The target is a helix-turn-helix domain-containing protein from Mycobacteriaceae.

Target sequence: MVTYERVWDALTTTPAEADELHARSQLLHALTSLVHTRGWSVEEAARHLHLTAVRTELLIAGDINAFSLDELRALDDLTRTPGG

Starting antibody Fv, numbered sequentially along each chain: VH: QVQLPESGPRLVKPSETLSLTCSVSGESINSIYAVWTWIRQHPGKGLEWIGNILFLGTAFYSPSLKTRLTISIDTSKNQFYLRLNSATAADTAVYYCARRPINLDYDPDDGSGIAVWGQGTTVTVSS VL: DIVMTQSPLSLPVTPGEPASISCRSSQSLLDSKGNNLLDWYLQKPGQSPQLLIYLASNRASGVPDRFSGSGSGTYFTLKISRVEAEDVGVYYCMQSLILPFTFGQGTKVEIK

Modelled complex:
């Protein structure tokens, strides 16, 4: 298992870039895990998260490009789920 | 299932740029769960890690190649690329693209290591 | 760079018998969580490498239980309890603790 610690050390040129990538990844993972834990279908997750079905599928797939940090924070607040 | 076919020219002249494409199917190239990887194998030799690219296009390279090497992504095509400038005969190899997982919750049961490899493409650098 | 050294480099085997391959690293492969970042791969003739073992001792999905990995720190072993003809190929260890990731030289396993 390669941890984020080692991968991040190699991936970024600034601490601020690494911090943002870490925050986005942890929030997205927490949301993806929530959908799995709740047993939601795509349609159910879309309704609970106020997303389109397409964007919900991107969230479940872990596609970080589809979501900004602000969007991920807003979704996290909606669920009240702590970051991973 | 994730599949990673490589493509590109099989013959490259010395001093020209070696360019390869890996087409990713079955997973988004922007997944937080994957690192996209290039590995090569010289004739009759072992395996050599070349570099990685992560979601959002952040890449890192083997120190021995980094002055000549660029790895990039195209999100719209779900592809990542290898460009190696100023090719020499020493760059003749089979090139593999591969998927390396990122385990965000540090659970060994989520798997680790490089379980998904392309079929490999042979590139010869010769006059 | 972490140097990975395999032994033996050539291993002729008889089907049905056990086989063992060792891998030494120039520095410890333990991460801060206590995991050994050491993988084993098999490259069968004409094929891409395939993952056998990850984190020193975990079998990858679909890998037969005759393959096992052990070791910690700087010394690791891959064992095949009963070699089969389909096990021929080149076995590689790889460390993934520190970039650049590095492979051992390979151990060629062949039927004698």
């Amino acid at each position: 298992m390669v941890t984020y610690e080692r991968v991040w050390d190699a991936l970024t040129t600034t601490p601020a870039e690494a911090d943002e990538l870490h925050a986005r990844s942890q929030l997205l993972h927490a949301l993806t895990s929530l959908v799995h834990t709740r047993g939601w279908s795509v349609e159910e997750a879309a309704r609970h998260l106020h997303l389109t079905a397409v964007r919900t599928e991107l969230l479940i797939a872990g596609d970080i490009n589809a979501f900004s940090l602000d969007e991920l924070r807003a979704l996290d607040d909606l669920t009240r789920t702590p970051g991973g | 299932q994730v599949q990673l076919p490589e493509s590109g020219p099989r013959l490259v002249k010395p001093s020209e740029t070696l360019s390869l494409t890996c087409s990713v199917s079955g997973e988004s190239i922007n997944s937080i769960y994957a690192v996209w990887t290039w590995i090569r194998q010289h004739p009759g030799k072992g395996l050599e890690w070349i570099g990685n690219i992560l979601f959002l296009g952040t890449a890192f390279y083997s120190p021995s190649l980094k002055t000549r090497l660029t790895i990039s992504i195209d999100t719209s095509k779900n592809q990542f690329y290898l460009r190696l400038n100023s090719a020499t005969a020493a760059d003749t190899a089979v090139y593999y693209c591969a998927r390396r997982p990122i385990n965000l919750d540090y659970d060994p049961d989520d798997g680790s290591g490089i379980a998904v490899w392309g079929q490999g493409t042979t590139v010869t650098v010769s006059s | 760079d972490i140097v990975m050294t395999q032994s033996p480099l050539s291993l002729p085997v008889t089907p049905g018998e056990p086989a063992s391959i060792s891998c030494r690293s120039s520095q410890s492969l333990l991460d801060s969580k206590g995991n050994n970042l050491l993988d084993w791969y098999l490259q069968k003739p004409g094929q891409s490498p395939q993952l056998l073992i990850y984190l020193a001792s975990n079998r990858a999905s679909g890998v037969p239980d005759r393959f096992s990995g052990s070791g910690s720190g700087t010394y690791f072993t891959l064992k095949i309890s009963r070699v089969e003809a389909e096990d021929v190929g080149v076995y590689y260890c790889m460390q993934s603790l520190i970039l650049p990731f590095t492979f051992g030289q390979g151990t060629k396993v062949e039927i004698k």

All structures and binding effects here come from computation rather than measurement.

## Variant 1

Problem: Which direction does predicted binding move with heavy F60Y/D107H and light L99V? Heavy F60 rests on target A10 and L11; the other two make no steady contact.

Solution: Nowhere; it stays about flat, and the baseline stands. The pose shifts, heavy Y60 keeps only A10, and light V99 grazes A10.

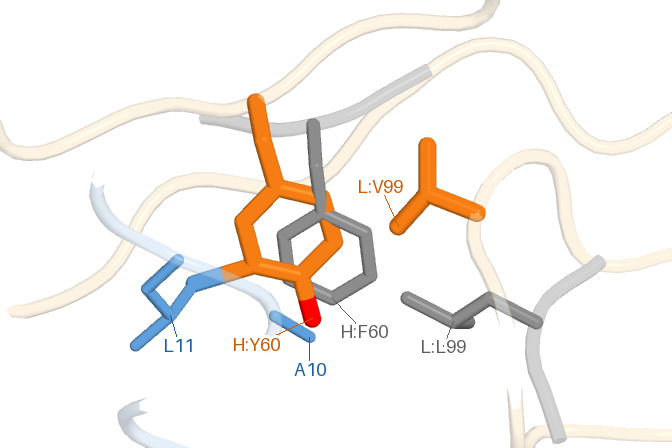
Heavy F60Y and light L99V beside target A10 and L11, with old side chains gray, new ones orange and target residues blue. Each close-up shows one of several predicted models, with close polar atoms joined by dashes; the text counts only contacts that most of the models share.

## Variant 2

Problem: Assume heavy F55Y/T58Y/D109E were introduced. In CDR-H2, F55 sits against target W8, L21 and I64, and T58 against target L11; D109 has no steady contact. Is binding predicted to drop?

Solution: No, it is predicted to rise sharply, and this becomes the baseline. In a shifted pose, Y55 keeps its packing and hydrogen-bonds to target S25 and the L21 backbone. Y58 meets target L21, while E109 stays clear. Tyrosine plausibly suits a greasy patch with polar partners nearby, though no change is tested alone.

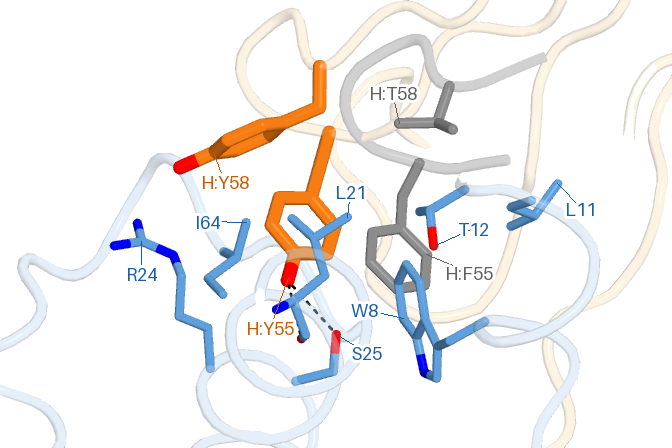
Heavy F55Y/T58Y among target W8, L11, L21, S25 and I64.

## Variant 3

Problem: Would you keep heavy S31N/L104V or drop it? S31 skims target A61, G62 and D63. L104 lies against target S25 and H29, and its backbone hydrogen-bonds to target Q26.

Solution: Drop it; predicted binding suffers badly, and no reliable pose emerges. Valine may be too short to reach the target helix, or asparagine may crowd the loop.

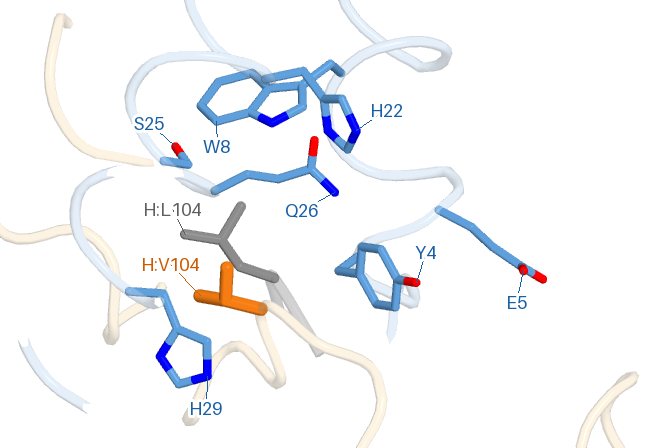
Heavy L104V near target S25, Q26 and H29.

## Variant 4

Problem: My colleague expects heavy Y55T/Y106F to bind more poorly than the baseline. Y55 packs and hydrogen-bonds around target L21 and S25, and Y106 touches target T3. Do the predictions agree?

Solution: Yes, by a wide margin, and the pose becomes uncertain. Threonine keeps a hydroxyl but probably lacks the ring's reach and surface.

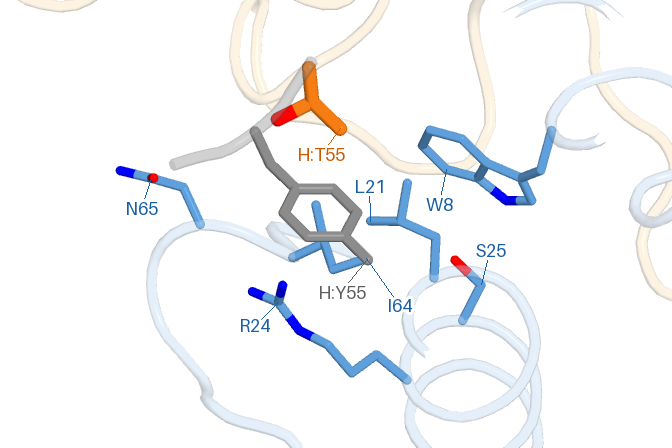
Heavy Y55T near target W8, L21, S25 and I64.

## Variant 5

Problem: Should heavy I32T with light F101V be considered a predicted gain in binding? Heavy I32 nestles among target S25, L28, H29, G62 and I64; light F101 has no steady contact.

Solution: No, it is a large predicted loss, with no dependable pose. Small, polar threonine likely fills this partly hydrophobic pocket poorly.

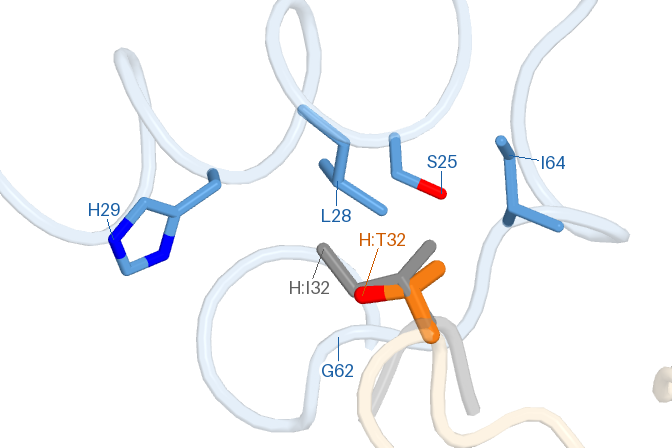
Heavy I32T, overlaid on the baseline pose, with target L28, H29 and I64.

## Variant 6

Problem: Sort heavy Y58T/S112E with light L99E by prediction: stronger, weaker or no change. Heavy Y58 contacts target L21, heavy S112 brushes target Y4, and light L99 now leans on target A10.

Solution: Much weaker, without a settled pose. Removing the ring and placing a charge beside nonpolar A10 could both be costly.

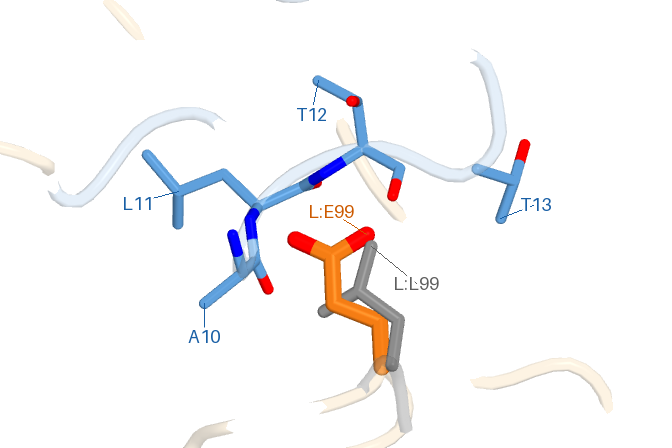
Light L99E, overlaid on the baseline pose, near target A10 and L11.

## Variant 7

Problem: Which way does predicted binding go with heavy S31T/L54T/Y55F? S31 skims the target's G62 loop, L54 touches target L11, and Y55 hydrogen-bonds to target L21 and S25.

Solution: Steeply downward, leaving the pose unresolved. Phenylalanine cannot make those hydrogen bonds, but the starting design docks with F55, so the threonines may contribute.

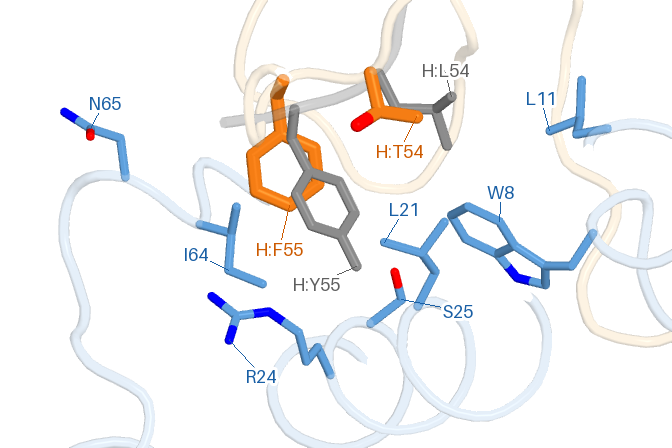
Heavy L54T/Y55F, overlaid on the baseline pose, with target L11, L21 and S25.

## Variant 8

Problem: Assume heavy Y55K/Y106F were introduced, replacing the rings against target W8, L21 and I64 (Y55) and target T3 (Y106). Is binding predicted to drop?

Solution: Yes, greatly, and no convincing pose remains. Charged lysine seems ill suited to this hydrophobic patch. However, Y106F also accompanies Y55T in variant 4 and could explain both losses.

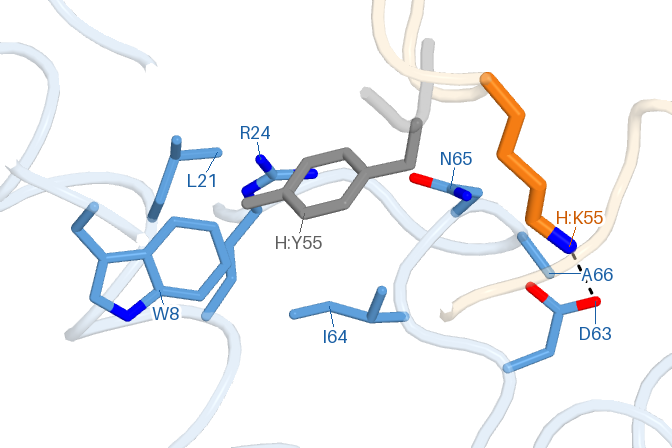
Heavy Y55K near target W8, L21, R24 and I64.

## Variant 9

Problem: Would you keep heavy S28F/Y58D/F60Y? S28 hydrogen-bonds to target D63, Y58 rests on target L21, and F60 on target L11 and T12.

Solution: Drop it; modelled binding falls far, with no trustworthy pose. F60Y is tolerated in variant 1, on the earlier baseline, so the lost serine hydroxyl and the charge beside L21 are likelier causes.

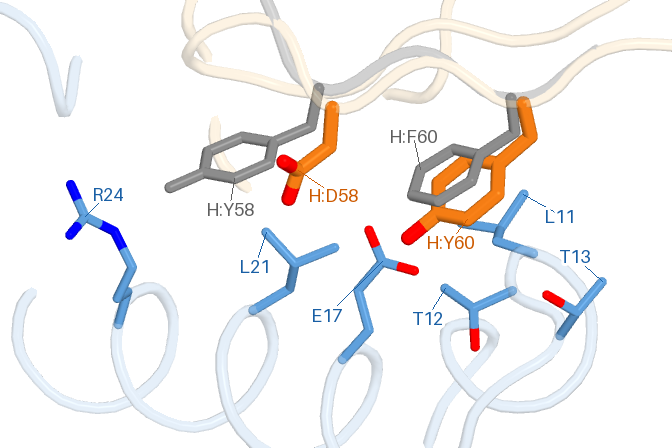
Heavy Y58D/F60Y, overlaid on the baseline pose, with target L11, T12, E17 and L21.

## Variant 10

Problem: Is my colleague correct that heavy I32F/L104R with light L97Q should bind more poorly? Heavy I32 and L104 both press on target S25 and H29; light L97 has no steady contact.

Solution: Yes, predicted binding is far weaker and the docking is unclear. Phenylalanine and arginine may be too bulky for these snug sites.

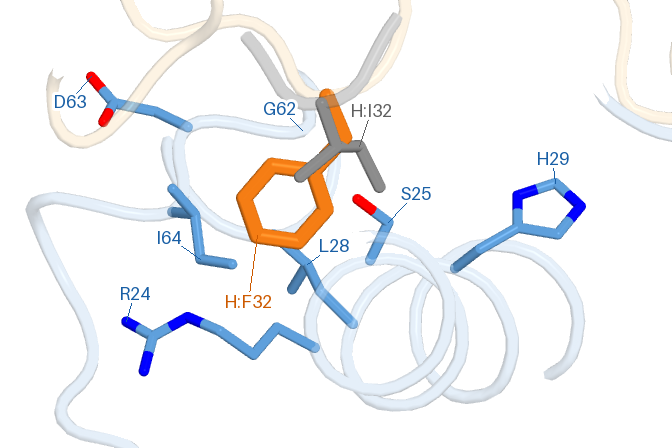
Heavy I32F, overlaid on the baseline pose, among target S25, L28, H29 and I64.

## Variant 11

Problem: Does heavy S28D/N52S with light L97F count as a predicted gain? Heavy S28 hydrogen-bonds to target D63, heavy N52 grazes target L11, and light L97 stays clear.

Solution: No, it loses substantially and finds no firm pose. Aspartate facing target D63 probably turns a hydrogen bond into repulsion.

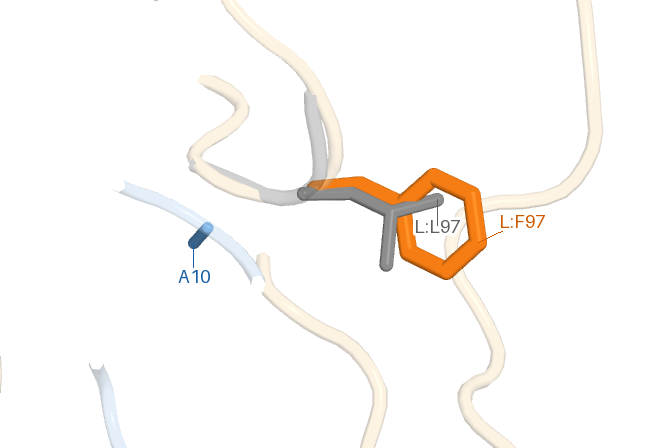
Light L97F, overlaid on the baseline pose, near target A10.

## Variant 12

Problem: Is heavy N30L/R100V with light L99Y predicted to be stronger, weaker or unchanged? Heavy N30 meets target N65 and pairs backbones with target I64. Heavy R100 brushes target V7, and light L99 touches target A10.

Solution: Far weaker, with the pose in doubt. Leucine could keep the backbone bond, so the contacts offer no clear explanation.

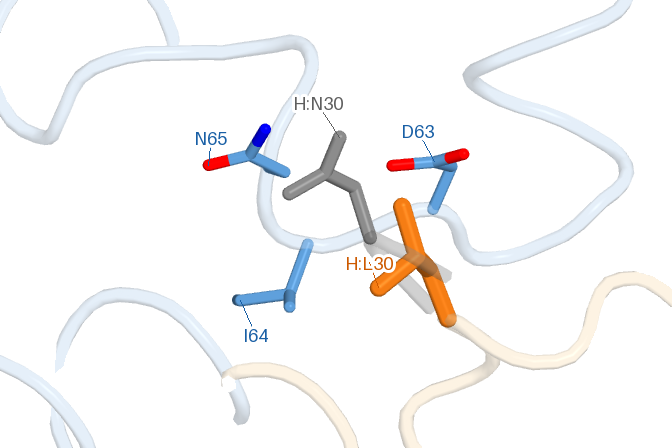
Heavy N30L beside target D63, I64 and N65.

## Variant 13

Problem: Which direction does predicted binding take with heavy N103L/D105L? In CDR-H3, N103 lies against target Y4, and D105 hydrogen-bonds to target H29.

Solution: Sharply downward, and no clear pose forms. Leucine's side chain cannot hydrogen-bond to histidine, which may account for part of the loss.

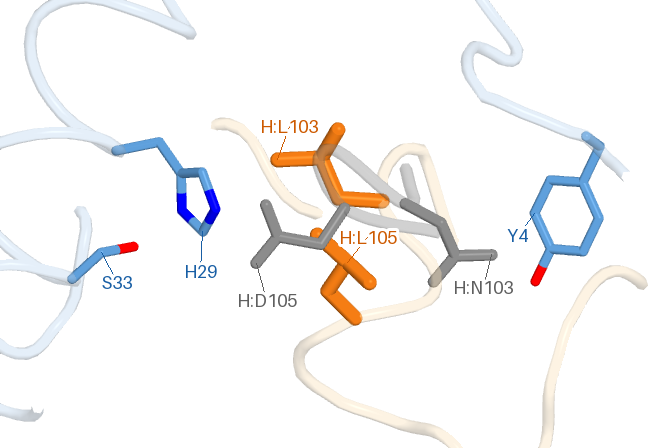
Heavy N103L/D105L, overlaid on the baseline pose, with target Y4 and H29.

## Variant 14

Problem: Suppose heavy S31Y/Y33F and light F101Y were introduced. Heavy S31 skims target G62, heavy Y33 hydrogen-bonds to target H29, and light F101 has no steady contact. Is binding predicted to drop?

Solution: Yes, markedly, with no credible pose. Losing the hydroxyl at heavy 33 and adding bulk at heavy 31 are both plausible causes.

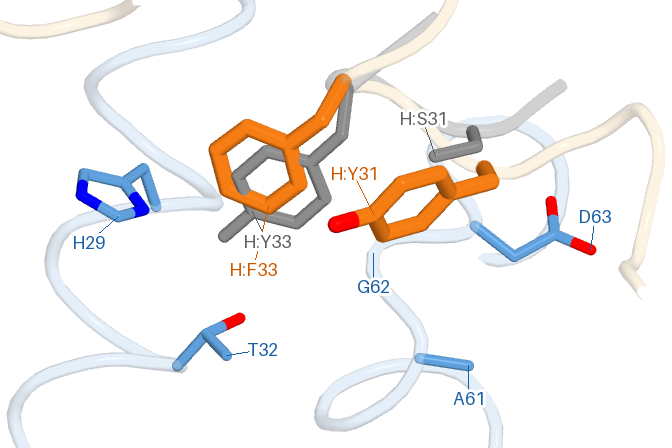
Heavy S31Y/Y33F, overlaid on the baseline pose, with target H29, G62 and D63.

## Variant 15

Problem: Keep or drop heavy S31Y with light D31N/L97I? Heavy S31 lightly touches the target's G62 loop, light D31 grazes target T3, and light L97 stays clear.

Solution: Drop it; predicted binding is much poorer and the pose unreliable. The light changes are mild, so crowding by the tyrosine seems likelier.

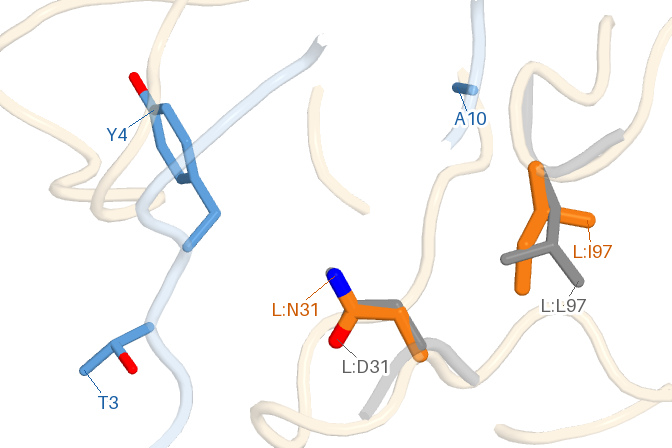
Light D31N/L97I, overlaid on the baseline pose, near target T3, Y4 and A10.

## Variant 16

Problem: My colleague thinks heavy P108L/G111L will bind more poorly. In CDR-H3, P108 brushes target Y4, and the G111 backbone hydrogen-bonds to it. What is your opinion?

Solution: It is predicted to bind more strongly, and becomes the baseline. L108 makes no steady contact, while L111 settles on target V7 and L11. The pose shifts: heavy Y55 and L56 gain target R24 and heavy Y58 gains target E17, while heavy L56 leaves target N65 and heavy F60 leaves target L11. Added hydrophobic contact probably helps, though removing proline may also reshape the loop.

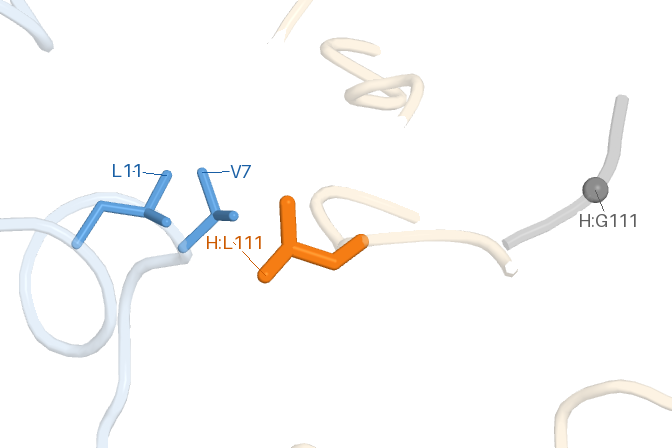
Heavy G111L beside target V7 and L11, with the old binder overlaid on the new pose.

## Variant 17

Problem: Should heavy S31I/P101N be considered a predicted gain? S31 grazes target A61 and G62; P101 has no steady contact.

Solution: No, it is a large loss, without a well-defined pose. Every enlargement of heavy S31 accompanies such a loss, suggesting limited room, but none is tested alone.

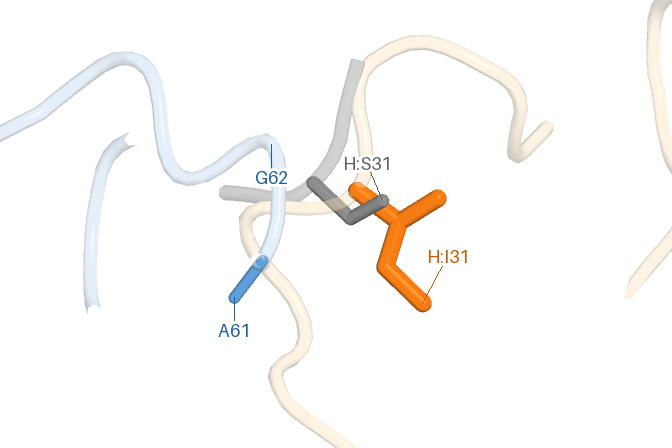
Heavy S31I, overlaid on the baseline pose, beside target A61 and G62.

## What the predictions favor

The best design is variant 16, carrying heavy F55Y/T58Y/P108L/D109E/G111L. It is predicted to bind far better than the start, with moderate confidence in its interface.

Final sequence: VH: QVQLPESGPRLVKPSETLSLTCSVSGESINSIYAVWTWIRQHPGKGLEWIGNILYLGYAFYSPSLKTRLTISIDTSKNQFYLRLNSATAADTAVYYCARRPINLDYDLEDLSGIAVWGQGTTVTVSS VL: DIVMTQSPLSLPVTPGEPASISCRSSQSLLDSKGNNLLDWYLQKPGQSPQLLIYLASNRASGVPDRFSGSGSGTYFTLKISRVEAEDVGVYYCMQSLILPFTFGQGTKVEIK

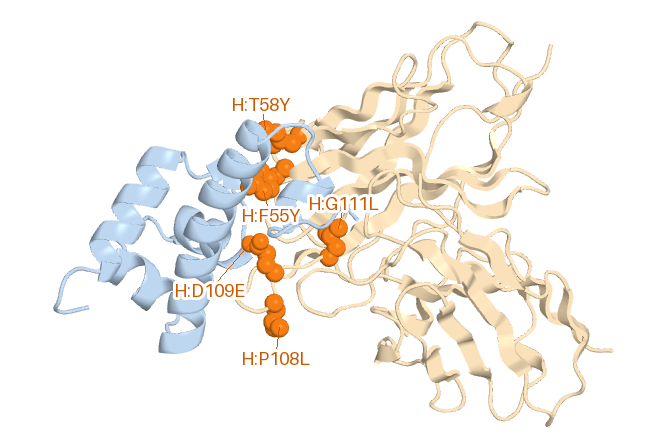
The final complex, with the target pale blue, the binder pale orange and changed side chains as orange spheres.

The predictions favor hydrophobic cover for target V7, W8, A10 and L11, supplied by heavy L54, I102 and L111 and light L99. Around target L21, they favor tyrosines at heavy 55 and 58, with Y55 also hydrogen-bonding. Near target S25 and H29, they favor medium aliphatic side chains at heavy 32 and 104.

Polar partners complete the modelled interface: heavy S28 for target D63, heavy Y33 and D105 for target H29, and heavy E109 for target Q26 and the V7 backbone.

Since changes come in groups, the warnings are inferences. The predictions disfavor enlarging heavy S31, resizing heavy I32 or L104, removing hydrogen-bonding groups, putting charge on the hydrophobic patches, and facing target D63 with another acid.